Antibody Fv against the PadR N-terminal domain protein: mutation rounds and what they teach

A tyrosine on an exposed helix is the landmark of this site: its broad aromatic ring sits among greasy neighbours, with charged residues all around. The target is the PadR N-terminal domain-containing protein from a Micrarchaeota archaeon, and PadR proteins are a family of transcription regulators. The binder is an antibody Fv, a heavy and a light variable domain. Every structure and every ranking here comes from computation; nobody has measured binding in the lab.

Target sequence: MRKTTKPFKRLKRHLTSENLWLPIMSIIRKDGEAYAYALPDEMERRFGFKCSRVMVYIVLHMLEGQKLIKSAEKGRRKYYRLTKDGSDTLDAAKQYLKMLSSSL

Starting design, heavy then light chain: VH: QVQLVESGGGVVQPGRSLRLSCAASGFTPGFYSEHWVRQAPGKGLEWVAVMFPDEGHIDYVDSVKGRFTISRDNSKNTLYLQMNRLRAEDTAVYYCARLTPRLVRIDDRTVIASNEVWGQGTTVTVSS VL: DIQMTQSPSSLSASVGDRVTITCRASQGIDNNLGWYQQKPGKAPKRLIYAASYLDSGVPSRFSGSGSGTEFTLTISSVQPEDFVTYYCLQNWDTLGTFGGGTKVEIK

Predicted starting complex, target first:
């Protein structure tokens, strides 16, 4: 797709930068854990969008408050892992997106 | 009423140390970031240091890395800036600030609209 | 590190004039830009957040526009209390960066 239309740009935004928990939780699970400071670079590398580091920290706080992720310290760095509920939520989201795609 | 009050400024010789304090009152518990911002005489504003909760992220402007340390004493609800090896160019009014982010949904976008509280500043003068 | 280039550094205006101040970021920051006003001897006060949204209590003569790398603060009709200094601030990174400031002076 060489040109991106307004509706398609909006869809992409809503699946990624407007729903950072999806790419963030995907990275955490694939790597086993994630260093919060590195997440913006990892999201750009893996998902092709740029995001604010400030927004990443806000979303991590919200996910921790919802008990979908938990933090631990390794040396002087704070790392995150998915909880059981977090992993289940990511699986449900992936299944929902597969179902939606097959119905289009 | 929410309030931040800085203290600990003064006149010191180059190479000496000072510790600035920022006492917070009236805040409810929650997620916020804490900051030091300075302004040299007749100059613009410079963001000096930032700290996110539980020391999850700390950063400094390059000119103070290795010399300044941001920290917090939760029992006193007080933010600190330890300033070591002071230089003449560190002369400034130092403000502390607390930013409490809110996510606001506007025009099909999610934007950050942080509530901001600033102190009134404390003056540090580094001179021979 | 994100550099913020603000212009002009100063300008002169009469009460009622339209004033325009610009900031350019060294990289894309989407709408993560604030505009601040600072009166002498006081802490800065935010006027605009997310490039274009007025903070609570800010007069409607202030407006902001732009996204990405170029941003503008406009004062549609300068009032006597507006002859002070203005700064842009990026909040894309956790450590913010102010522009160099613009002093608005009475002509």
């Amino acid at each position: 797709m060489r040109k991106t239309t307004k509706p398609f740009k909006r869809l992409k935004r809503h699946l990624t930068s407007e729903n950072l928990w999806l790419p963030i939780m995907s990275i955490i699970r694939k790597d086993g854990e994630a260093y919060a400071y590195a997440l913006p670079d990892e999201m750009e590398r893996r998902f092709g969008f740029k995001c604010s580091r400030v927004m990443v920290y806000i979303v991590l706080h919200m996910l921790e408050g919802q008990k979908l992720i938990k933090s631990a310290e390794k040396g002087r760095r704070k790392y995150y892992r998915l909880t059981k509920d977090g992993s289940d939520t990511l699986d449900a989201a992936k299944q929902y997106l597969k179902m939606l795609s097959s119905s289009l | 009423q929410v309030q931040l009050v800085e203290s600990g400024g003064g006149v010191v010789q180059p190479g000496r140390s000072l510790r600035l304090s920022c006492a917070a009152s009236g805040f409810t518990p929650g997620f916020y970031s804490e900051h030091w911002v300075r302004q040299a005489p007749g100059k613009g504003l410079e963001w000096v240091a930032v700290m996110f909760p539980d020391e999850g992220h700390i950063d400094y402007v390059d000119s103070v890395k290795g010399r300044f340390t941001i920290s917090r004493d939760n029992s006193k609800n007080t933010l600190y800036l330890q300033m070591n090896r002071l230089r003449a160019e560190d002369t400034a009014v130092y403000y502390c600030a607390r930013l409490t982010p809110r996510l606001v949904r506007i025009d099909d976008r999610t934007v950050i609209a942080s509530n901001e509280v600033w102190g009134q500043g404390t003056t540090v003068t580094v001179s021979s | 590190d994100i550099q913020m280039t603000q212009s002009p550094s100063s300008l002169s205006a009469s009460v009622g004039d339209r004033v325009t101040i610009t900031c350019r970021a060294s990289q894309g920051i989407d709408n993560n830009l604030g505009w601040y006003q600072q009166k002498p001897g006081k802490a800065p006060k935010r006027l605009i957040y997310a490039a274009s949204y007025l903070d609570s209590g800010v007069p409607s003569r202030f407006s902001g526009s732009g996204s990405g790398t170029e941003f503008t603060l406009t004062i549609s009709s300068v009032q006597p209390e507006d002859f002070v200094t203005y700064y842009c601030l990026q909040n894309w990174d956790t450590l913010g960066t102010f522009g160099g400031g613009t002093k608005v002076e009475i002509k």

Binder residues carry the prefix H: or L:, and residues without a prefix belong to the target. Antibody numbering simply counts along each chain. The landmark is Tyr57. In the starting model, H:Phe52 and H:His57 from CDR-H2 and L:Thr94 from CDR-L3 gather around it. CDR-H3 covers Val54, Met55, Ile58 and Met62 with H:Leu103 and H:Ile112, and reaches an outer helix carrying Arg10, Arg13, His14 and Glu18. L:Trp92 lies over the loop at Lys50, Cys51 and Ser52.

Round 1. The mutation is H:F31L, in CDR-H1. Phe31 rests against Ile58 and His61 on the central helix. The variant ranks far lower in the predictions, so the starting design remains the best design so far. The model does not settle on a trustworthy placement for the altered binder, so there are no new contacts to read and the cause stays open.

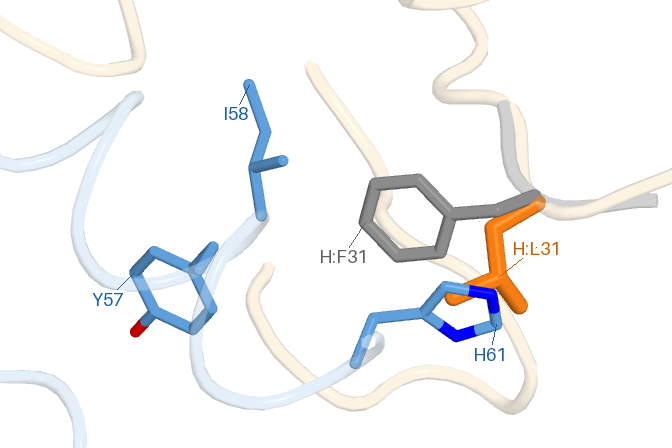
H:F31L, with the old side chain in gray, the new one in orange and target residues Tyr57, Ile58 and His61 in blue. Dashes in these pictures mark polar contacts in a single prediction; the text goes by what most predictions agree on, which may be fewer bonds.

Round 2. Three mutations arrive together: H:D108E/H:I112Y/L:N91F. Asp108 forms salt bridges with Arg10 and Arg13 and hydrogen bonds to His14; Ile112 fills a greasy patch of Val54, Met55 and Ile58; Asn91 makes only marginal contact. The set ranks far lower and is dropped. Glu108 keeps the Arg10 salt bridge but loses Arg13, Tyr112 keeps only Ile58, and H:Thr110 lets go of Glu18. The larger, more polar tyrosine may suit the greasy patch poorly, though the set cannot show which mutation matters most.

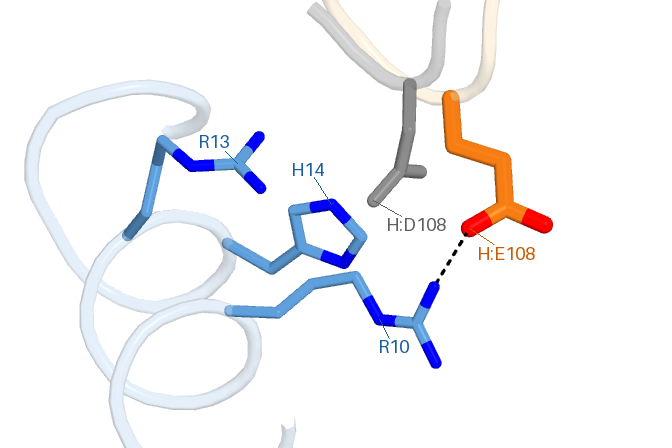
H:D108E beside target residues Arg10, Arg13 and His14.

Round 3. H:E55F changes the tip of CDR-H2, where Glu55 has no lasting contact with the target. The variant ranks higher and becomes the best design so far. Phe55 now nestles among Ala36, Tyr57, Leu60 and Tyr80. The light chain pays for it, losing the L:Asp93 salt bridge to Arg53 and the backbone hydrogen bonds of L:Trp92. The likely reason for the net gain is that an aromatic ring suits this largely greasy pocket better than a charged side chain.

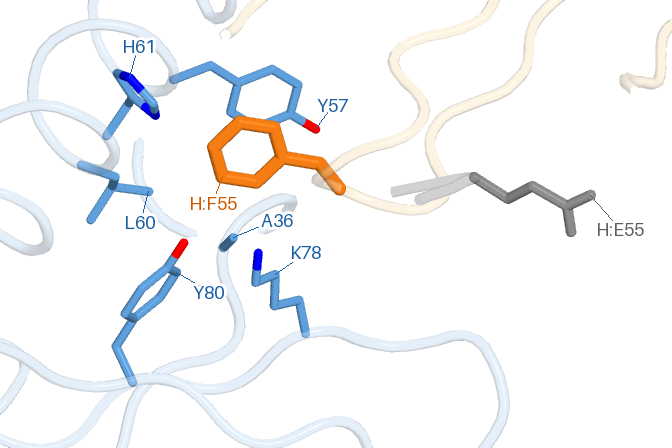
H:E55F among target residues Ala36, Tyr57, Leu60, His61, Lys78 and Tyr80.

Round 4. The mutation is L:W92N, in CDR-L3. Trp92 covers Lys50, Cys51 and Ser52. With asparagine the design ranks lower, and tryptophan stays. Asn92 grazes Ser52 and little else, while H:Phe52 picks up Val54. The small polar side chain probably cannot replace the surface that the large ring covers.

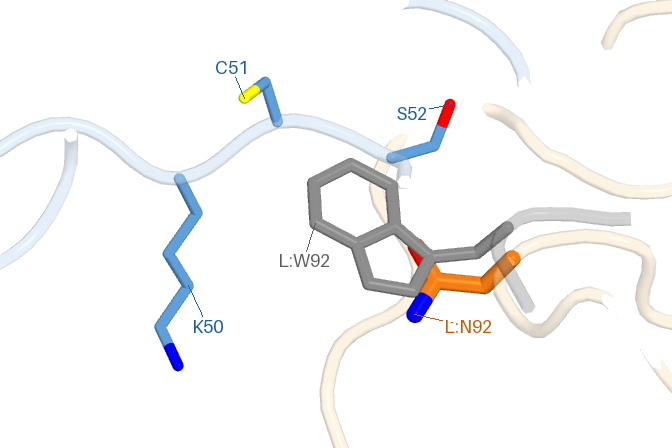
L:W92N beside target residues Lys50, Cys51 and Ser52.

Round 5. This round pairs H:F55Y/H:D108G. Phe55 sits in its pocket of Ala36, Tyr57, Leu60 and Tyr80, and Asp108 bridges to Arg10 and Arg13 and hydrogen-bonds to His14. The pair ranks lower and is not kept. Tyr55 holds all four pocket contacts and adds a hydrogen bond from its side chain to the backbone of Tyr57, whereas Gly108 has only slight contact with His14 and Glu18. L:Trp92 also slips off Ser52. The contacts at 55 offer no obvious fault, and the pairing leaves the blame unassigned.

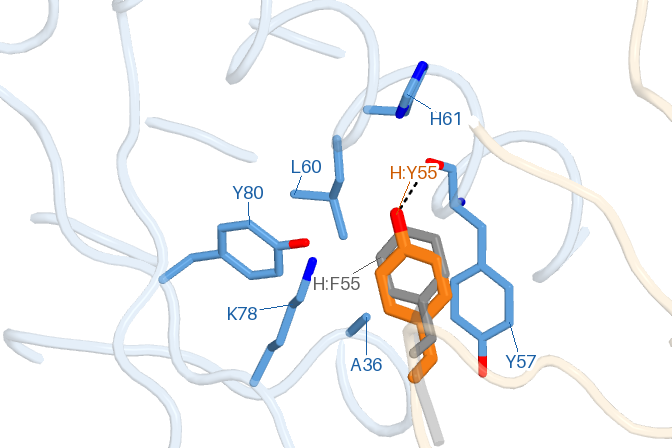
H:F55Y among target residues Ala36, Tyr57, Leu60, His61, Lys78 and Tyr80.

Round 6. Here H:F55W comes with L:D93R. Phe55 has the same four neighbours as before, and Asp93 has only a light touch on Val54. The double mutant ranks lower, so the best design so far is unchanged. Trp55 keeps Tyr57, gains Lys78 and a hydrogen bond to Tyr80, but gives up Ala36 and Leu60; Arg93 finds no stable partner. The bulkier ring may fit the pocket less well than phenylalanine, though the second mutation clouds the reading.

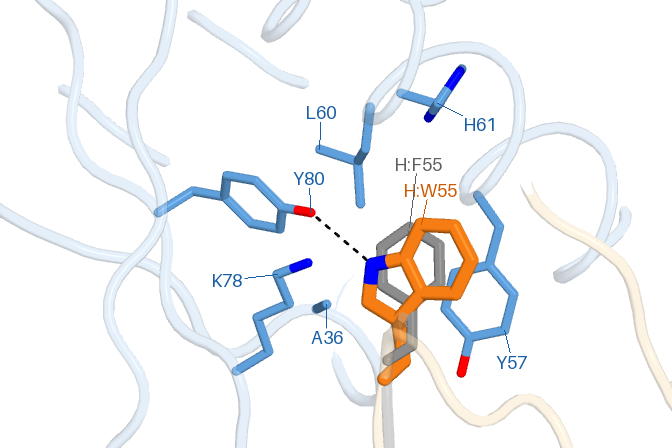
H:F55W among target residues Ala36, Tyr57, Leu60, His61, Lys78 and Tyr80.

Round 7. The mutations are H:D54K/H:T100V. Asp54, in CDR-H2, offers a backbone hydrogen bond to Lys78 and nothing from its side chain; Thr100, in CDR-H3, has no lasting contact. The pair ranks higher and is carried forward. Lys54 keeps the backbone bond, lies against His61 with a hydrogen bond, and forms a salt bridge with Glu64. Val100 still touches nothing steadily, so the gain plausibly comes from a positive charge meeting the target's acid.

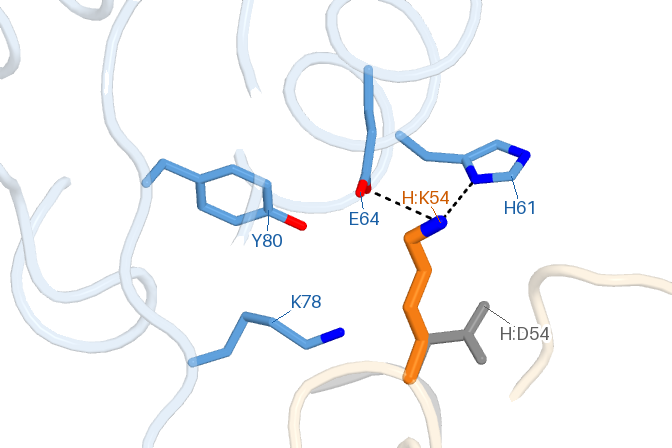
H:D54K beside target residues His61, Glu64, Lys78 and Tyr80.

Round 8. H:F31L returns, now in a binder that has Phe55 and Lys54. Phe31 currently touches Tyr57, Ile58 and His61. This time the variant ranks about the same, and phenylalanine is retained. Leu31 loses Tyr57 but keeps Ile58 and His61, and H:Asp108 settles against His14. A greasy side chain of moderate size seems sufficient here, and the contrast with round 1 suggests that the surrounding design matters.

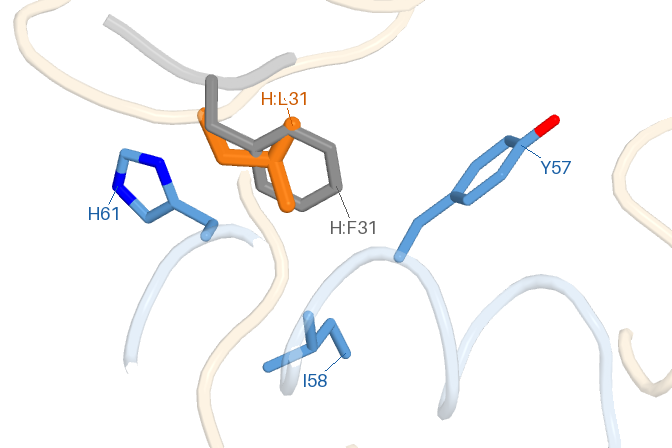
H:F31L beside target residues Tyr57, Ile58 and His61.

Round 9. The mutation is L:W92Y. Trp92 again covers Lys50, Cys51 and Ser52. The ranking is essentially unchanged, and the best design so far keeps its tryptophan. Tyr92 still covers Cys51 and Ser52, losing only Lys50. Keeping an aromatic ring over this loop may be what preserves the predicted binding.

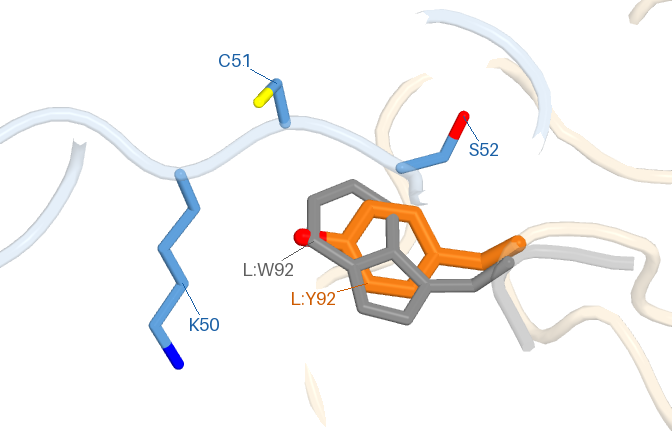
L:W92Y beside target residues Lys50, Cys51 and Ser52.

Round 10. Three leucines enter at once: H:F31L/H:G56L/H:P101L. Phe31 touches Tyr57, Ile58 and His61; Gly56, in CDR-H2, just grazes Arg76; Pro101, in CDR-H3, sits on Val54 and Ile58. The triple mutant ranks higher and replaces the best design so far. Leu31 keeps Ile58 and His61, Leu101 keeps both of its partners, and Leu56 gains Glu73, Arg76 and Arg77. That new contact, against the carbon-rich stretches of long charged side chains, is the most visible candidate for the gain, but no variant isolates it.

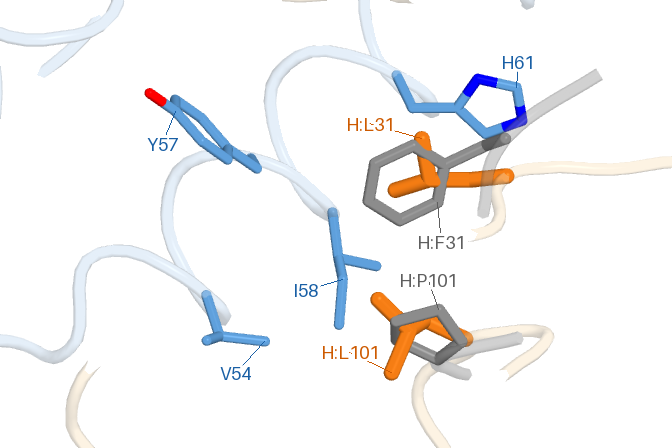
H:F31L and H:P101L beside target residues Val54, Tyr57, Ile58 and His61.

Round 11. H:K54S is tested alone. Lys54 holds His61, the Glu64 salt bridge and the backbone bond to Lys78. The variant ranks lower, so lysine stays. Ser54 rests only on Lys78, and H:Phe55 shifts away from Tyr57, Leu60 and Tyr80 toward Glu73, Arg76 and Arg77. Serine is too short and carries no charge to answer Glu64, which probably explains the loss.

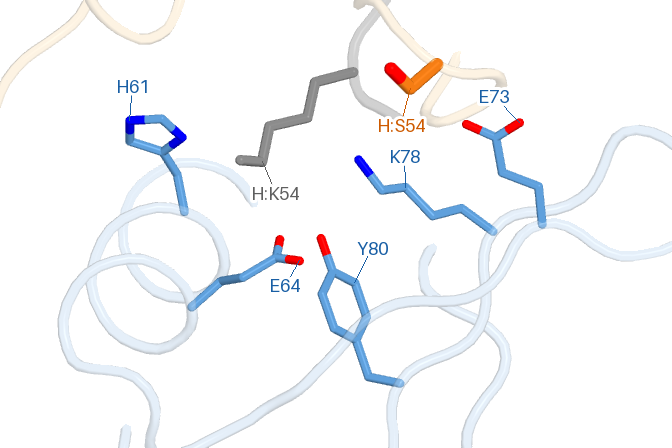
H:K54S beside target residues His61, Glu64, Glu73, Lys78 and Tyr80.

Round 12. The mutation is H:H57V, in CDR-H2. His57 lies against Tyr37 and Tyr57 and hydrogen-bonds to Tyr57. The variant ranks lower and is set aside. Val57 still touches both tyrosines but cannot make the hydrogen bond. H:Phe55 regains Ala36 and the light chain recovers its links to Arg53, without rescuing the ranking. The missing polar contact is the likeliest cost.

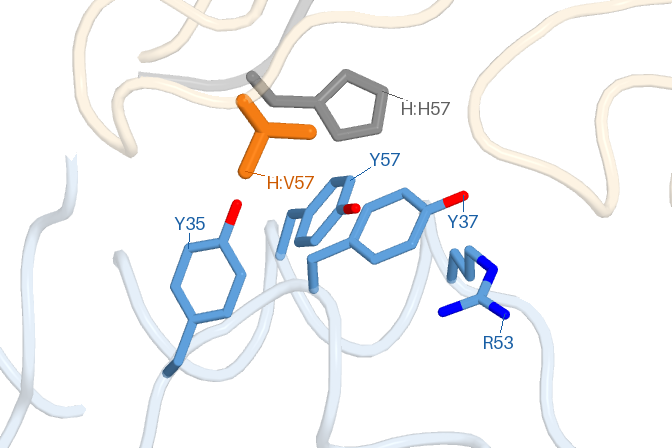
H:H57V beside target residues Tyr35, Tyr37, Arg53 and Tyr57.

Round 13. H:R109G strips a side chain from CDR-H3. Arg109 pairs with Glu18 but also crowds Arg13, which has the same charge. The ranking stays level, and the arginine is kept. Gly109 has only faint contact with Arg13 and Glu18, and H:Asp108 loses its hydrogen bond to His14. Perhaps the arginine's attraction and repulsion roughly cancel.

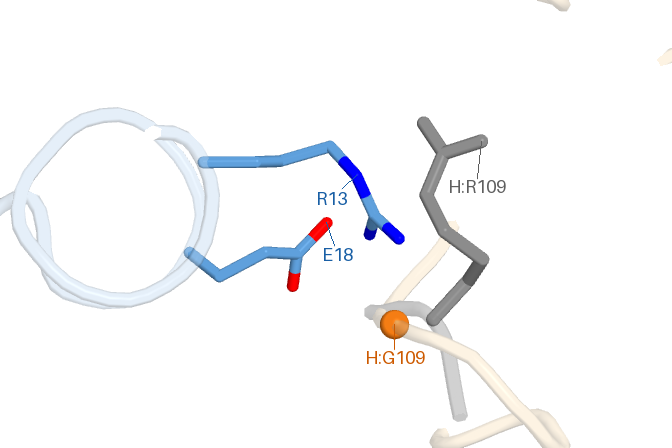
H:R109G beside target residues Arg13 and Glu18.

Round 14. The set is H:K54S/H:R105E/H:I112L. Lys54 serves His61 and Glu64, Arg105 forms a salt bridge with Glu18, and Ile112 fills the patch of Val54, Met55 and Ile58. Together they rank far lower, and none is kept. Ser54 has little contact, Glu105 has no lasting partner, and Leu112 loses Met55, while H:Phe55 again leaves its pocket. K54S alone costs less in round 11, so the other two probably add to the damage; a negative Glu105 cannot pair with the acidic Glu18.

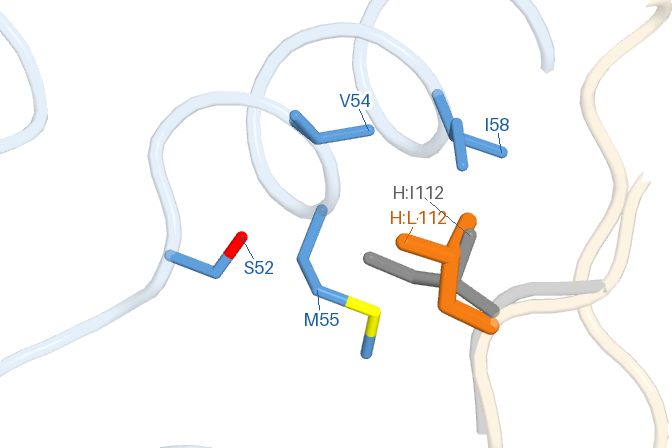
H:I112L beside target residues Ser52, Val54, Met55 and Ile58.

Round 15. The mutation is H:D108T. Asp108 has a salt bridge to Arg10, a backbone hydrogen bond to Arg13 and a hydrogen bond to His14. The variant ranks about the same, and aspartate remains. Thr108 only brushes Arg13, His14 and Glu18. The contacts do not explain why losing so many listed interactions costs so little.

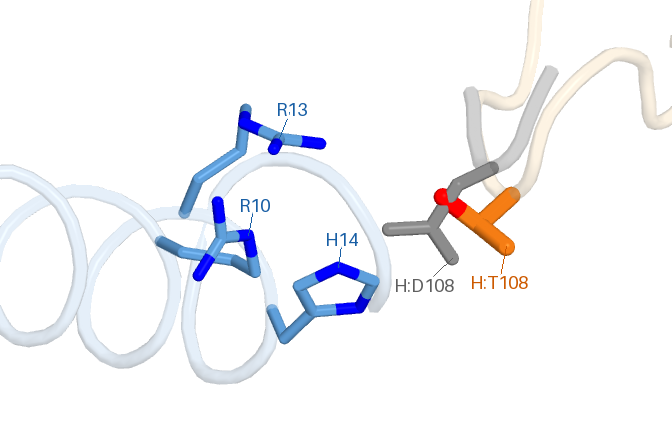
H:D108T beside target residues Arg10, Arg13 and His14.

Round 16. Three mutations combine: H:T110I/L:Y53I/L:W92F. Thr110 hydrogen-bonds to Glu18 through both backbone and side chain, Tyr53 has no lasting contact, and Trp92 covers Lys50, Cys51 and Ser52. The ranking barely moves, and the set is not adopted. Ile110 keeps the backbone bond and leans on Glu18, Ile53 remains idle, and Phe92 holds Cys51 and Ser52. Phenylalanine probably works for the same reason as tyrosine: it is still aromatic.

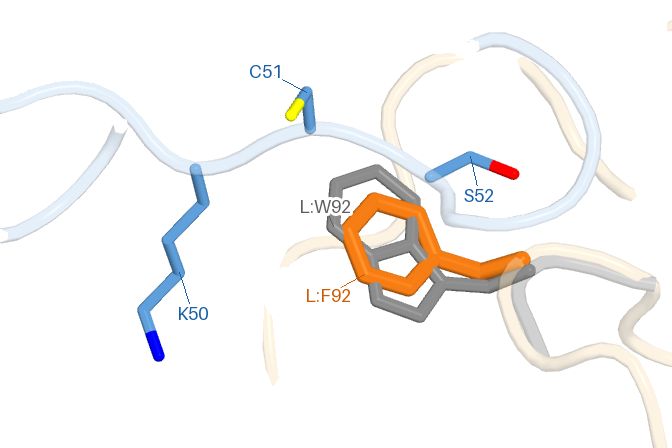
L:W92F beside target residues Lys50, Cys51 and Ser52.

Round 17. The mutations are H:F52L/H:F55Q/H:H57Q, all in CDR-H2. Phe52 touches Tyr57, Phe55 fills its pocket of Tyr57, Leu60 and Tyr80, and His57 serves Tyr37 and Tyr57. The trio ranks far lower and is rejected. Leu52 and Gln57 retain their listed contacts, but Gln55 merely skims Glu73 and Arg76, and H:Lys54 loses His61. A polar side chain in place of the ring at 55 is the leading suspect, though not an isolated one.

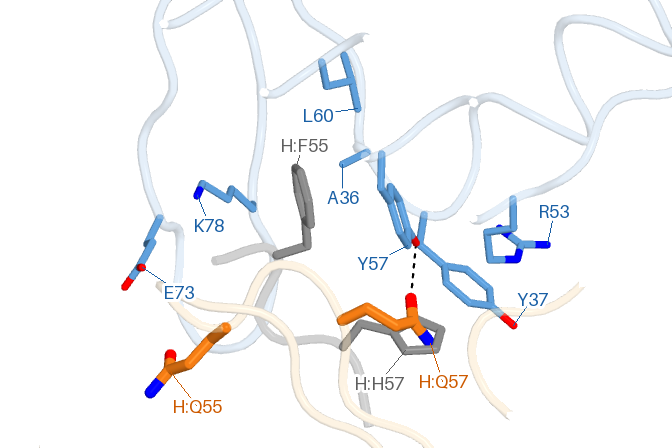
H:H57Q and H:F55Q among target residues Ala36, Tyr37, Arg53, Tyr57, Leu60, Glu73 and Lys78.

Round 18. The set is H:L56P/H:D108K/H:R109Q. Leu56 covers Glu73, Arg76 and Arg77, Asp108 bridges to Arg10, and Arg109 pairs with Glu18 while crowding Arg13. The combination ranks lower and is not kept. Pro56 loses all its contacts, Lys108 just reaches His14, Gln109 just reaches Glu18, and H:Lys54 drops its bond to His61. Lost greasy contact at 56 and a positive charge near the arginines at 108 are both plausible causes, which this set cannot separate.

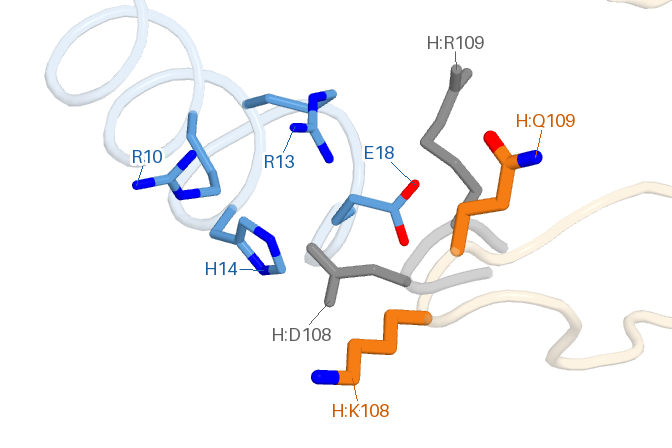
H:D108K and H:R109Q beside target residues Arg10, Arg13, His14 and Glu18.

The overall best is the design from round 10. It differs from the start by H:F31L/H:D54K/H:E55F/H:G56L/H:T100V/H:P101L and ranks far higher in the predictions.

Final design, heavy then light chain: VH: QVQLVESGGGVVQPGRSLRLSCAASGFTPGLYSEHWVRQAPGKGLEWVAVMFPKFLHIDYVDSVKGRFTISRDNSKNTLYLQMNRLRAEDTAVYYCARLVLRLVRIDDRTVIASNEVWGQGTTVTVSS VL: DIQMTQSPSSLSASVGDRVTITCRASQGIDNNLGWYQQKPGKAPKRLIYAASYLDSGVPSRFSGSGSGTEFTLTISSVQPEDFVTYYCLQNWDTLGTFGGGTKVEIK

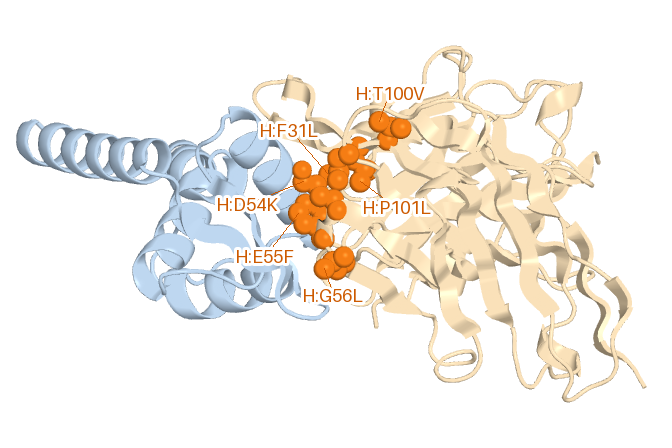
The whole final complex, with the target in pale blue, the binder in pale orange and the side chains that differ from the start as orange spheres.

What this target wants from a binder

The predictions favor a CDR-H2 that does several jobs side by side. Position H:55 wants phenylalanine in the pocket by Tyr57, Leu60 and Tyr80; glutamate is clearly poorer, while tyrosine, tryptophan and glutamine appear only in lower-ranking combinations. H:54 wants a long, positive side chain for Glu64 and His61, and serine alone costs predicted binding. H:57 favors histidine, which both covers Tyr57 and hydrogen-bonds to it; valine does only the first. Leucine at H:56 looks useful over Glu73, Arg76 and Arg77, but its share of the gain is untested.

Around this core, H:31 accepts phenylalanine or leucine once the rest of CDR-H2 is in place. L:92 wants an aromatic ring over Lys50 to Ser52: tyrosine matches tryptophan, phenylalanine does so within a set, and asparagine falls short. In CDR-H3, isoleucine at H:112 and arginine at H:105, facing Glu18, are sensible to keep, since their replacements appear only in sets that rank far lower.

The edge near Arg10 and Arg13 is more forgiving. Threonine at H:108 and glycine at H:109 each hold level alone, so a listed salt bridge is no proof of importance. The things to avoid are polar side chains in the H:55 pocket, short ones at H:54 and, more tentatively, added positive charge at H:108.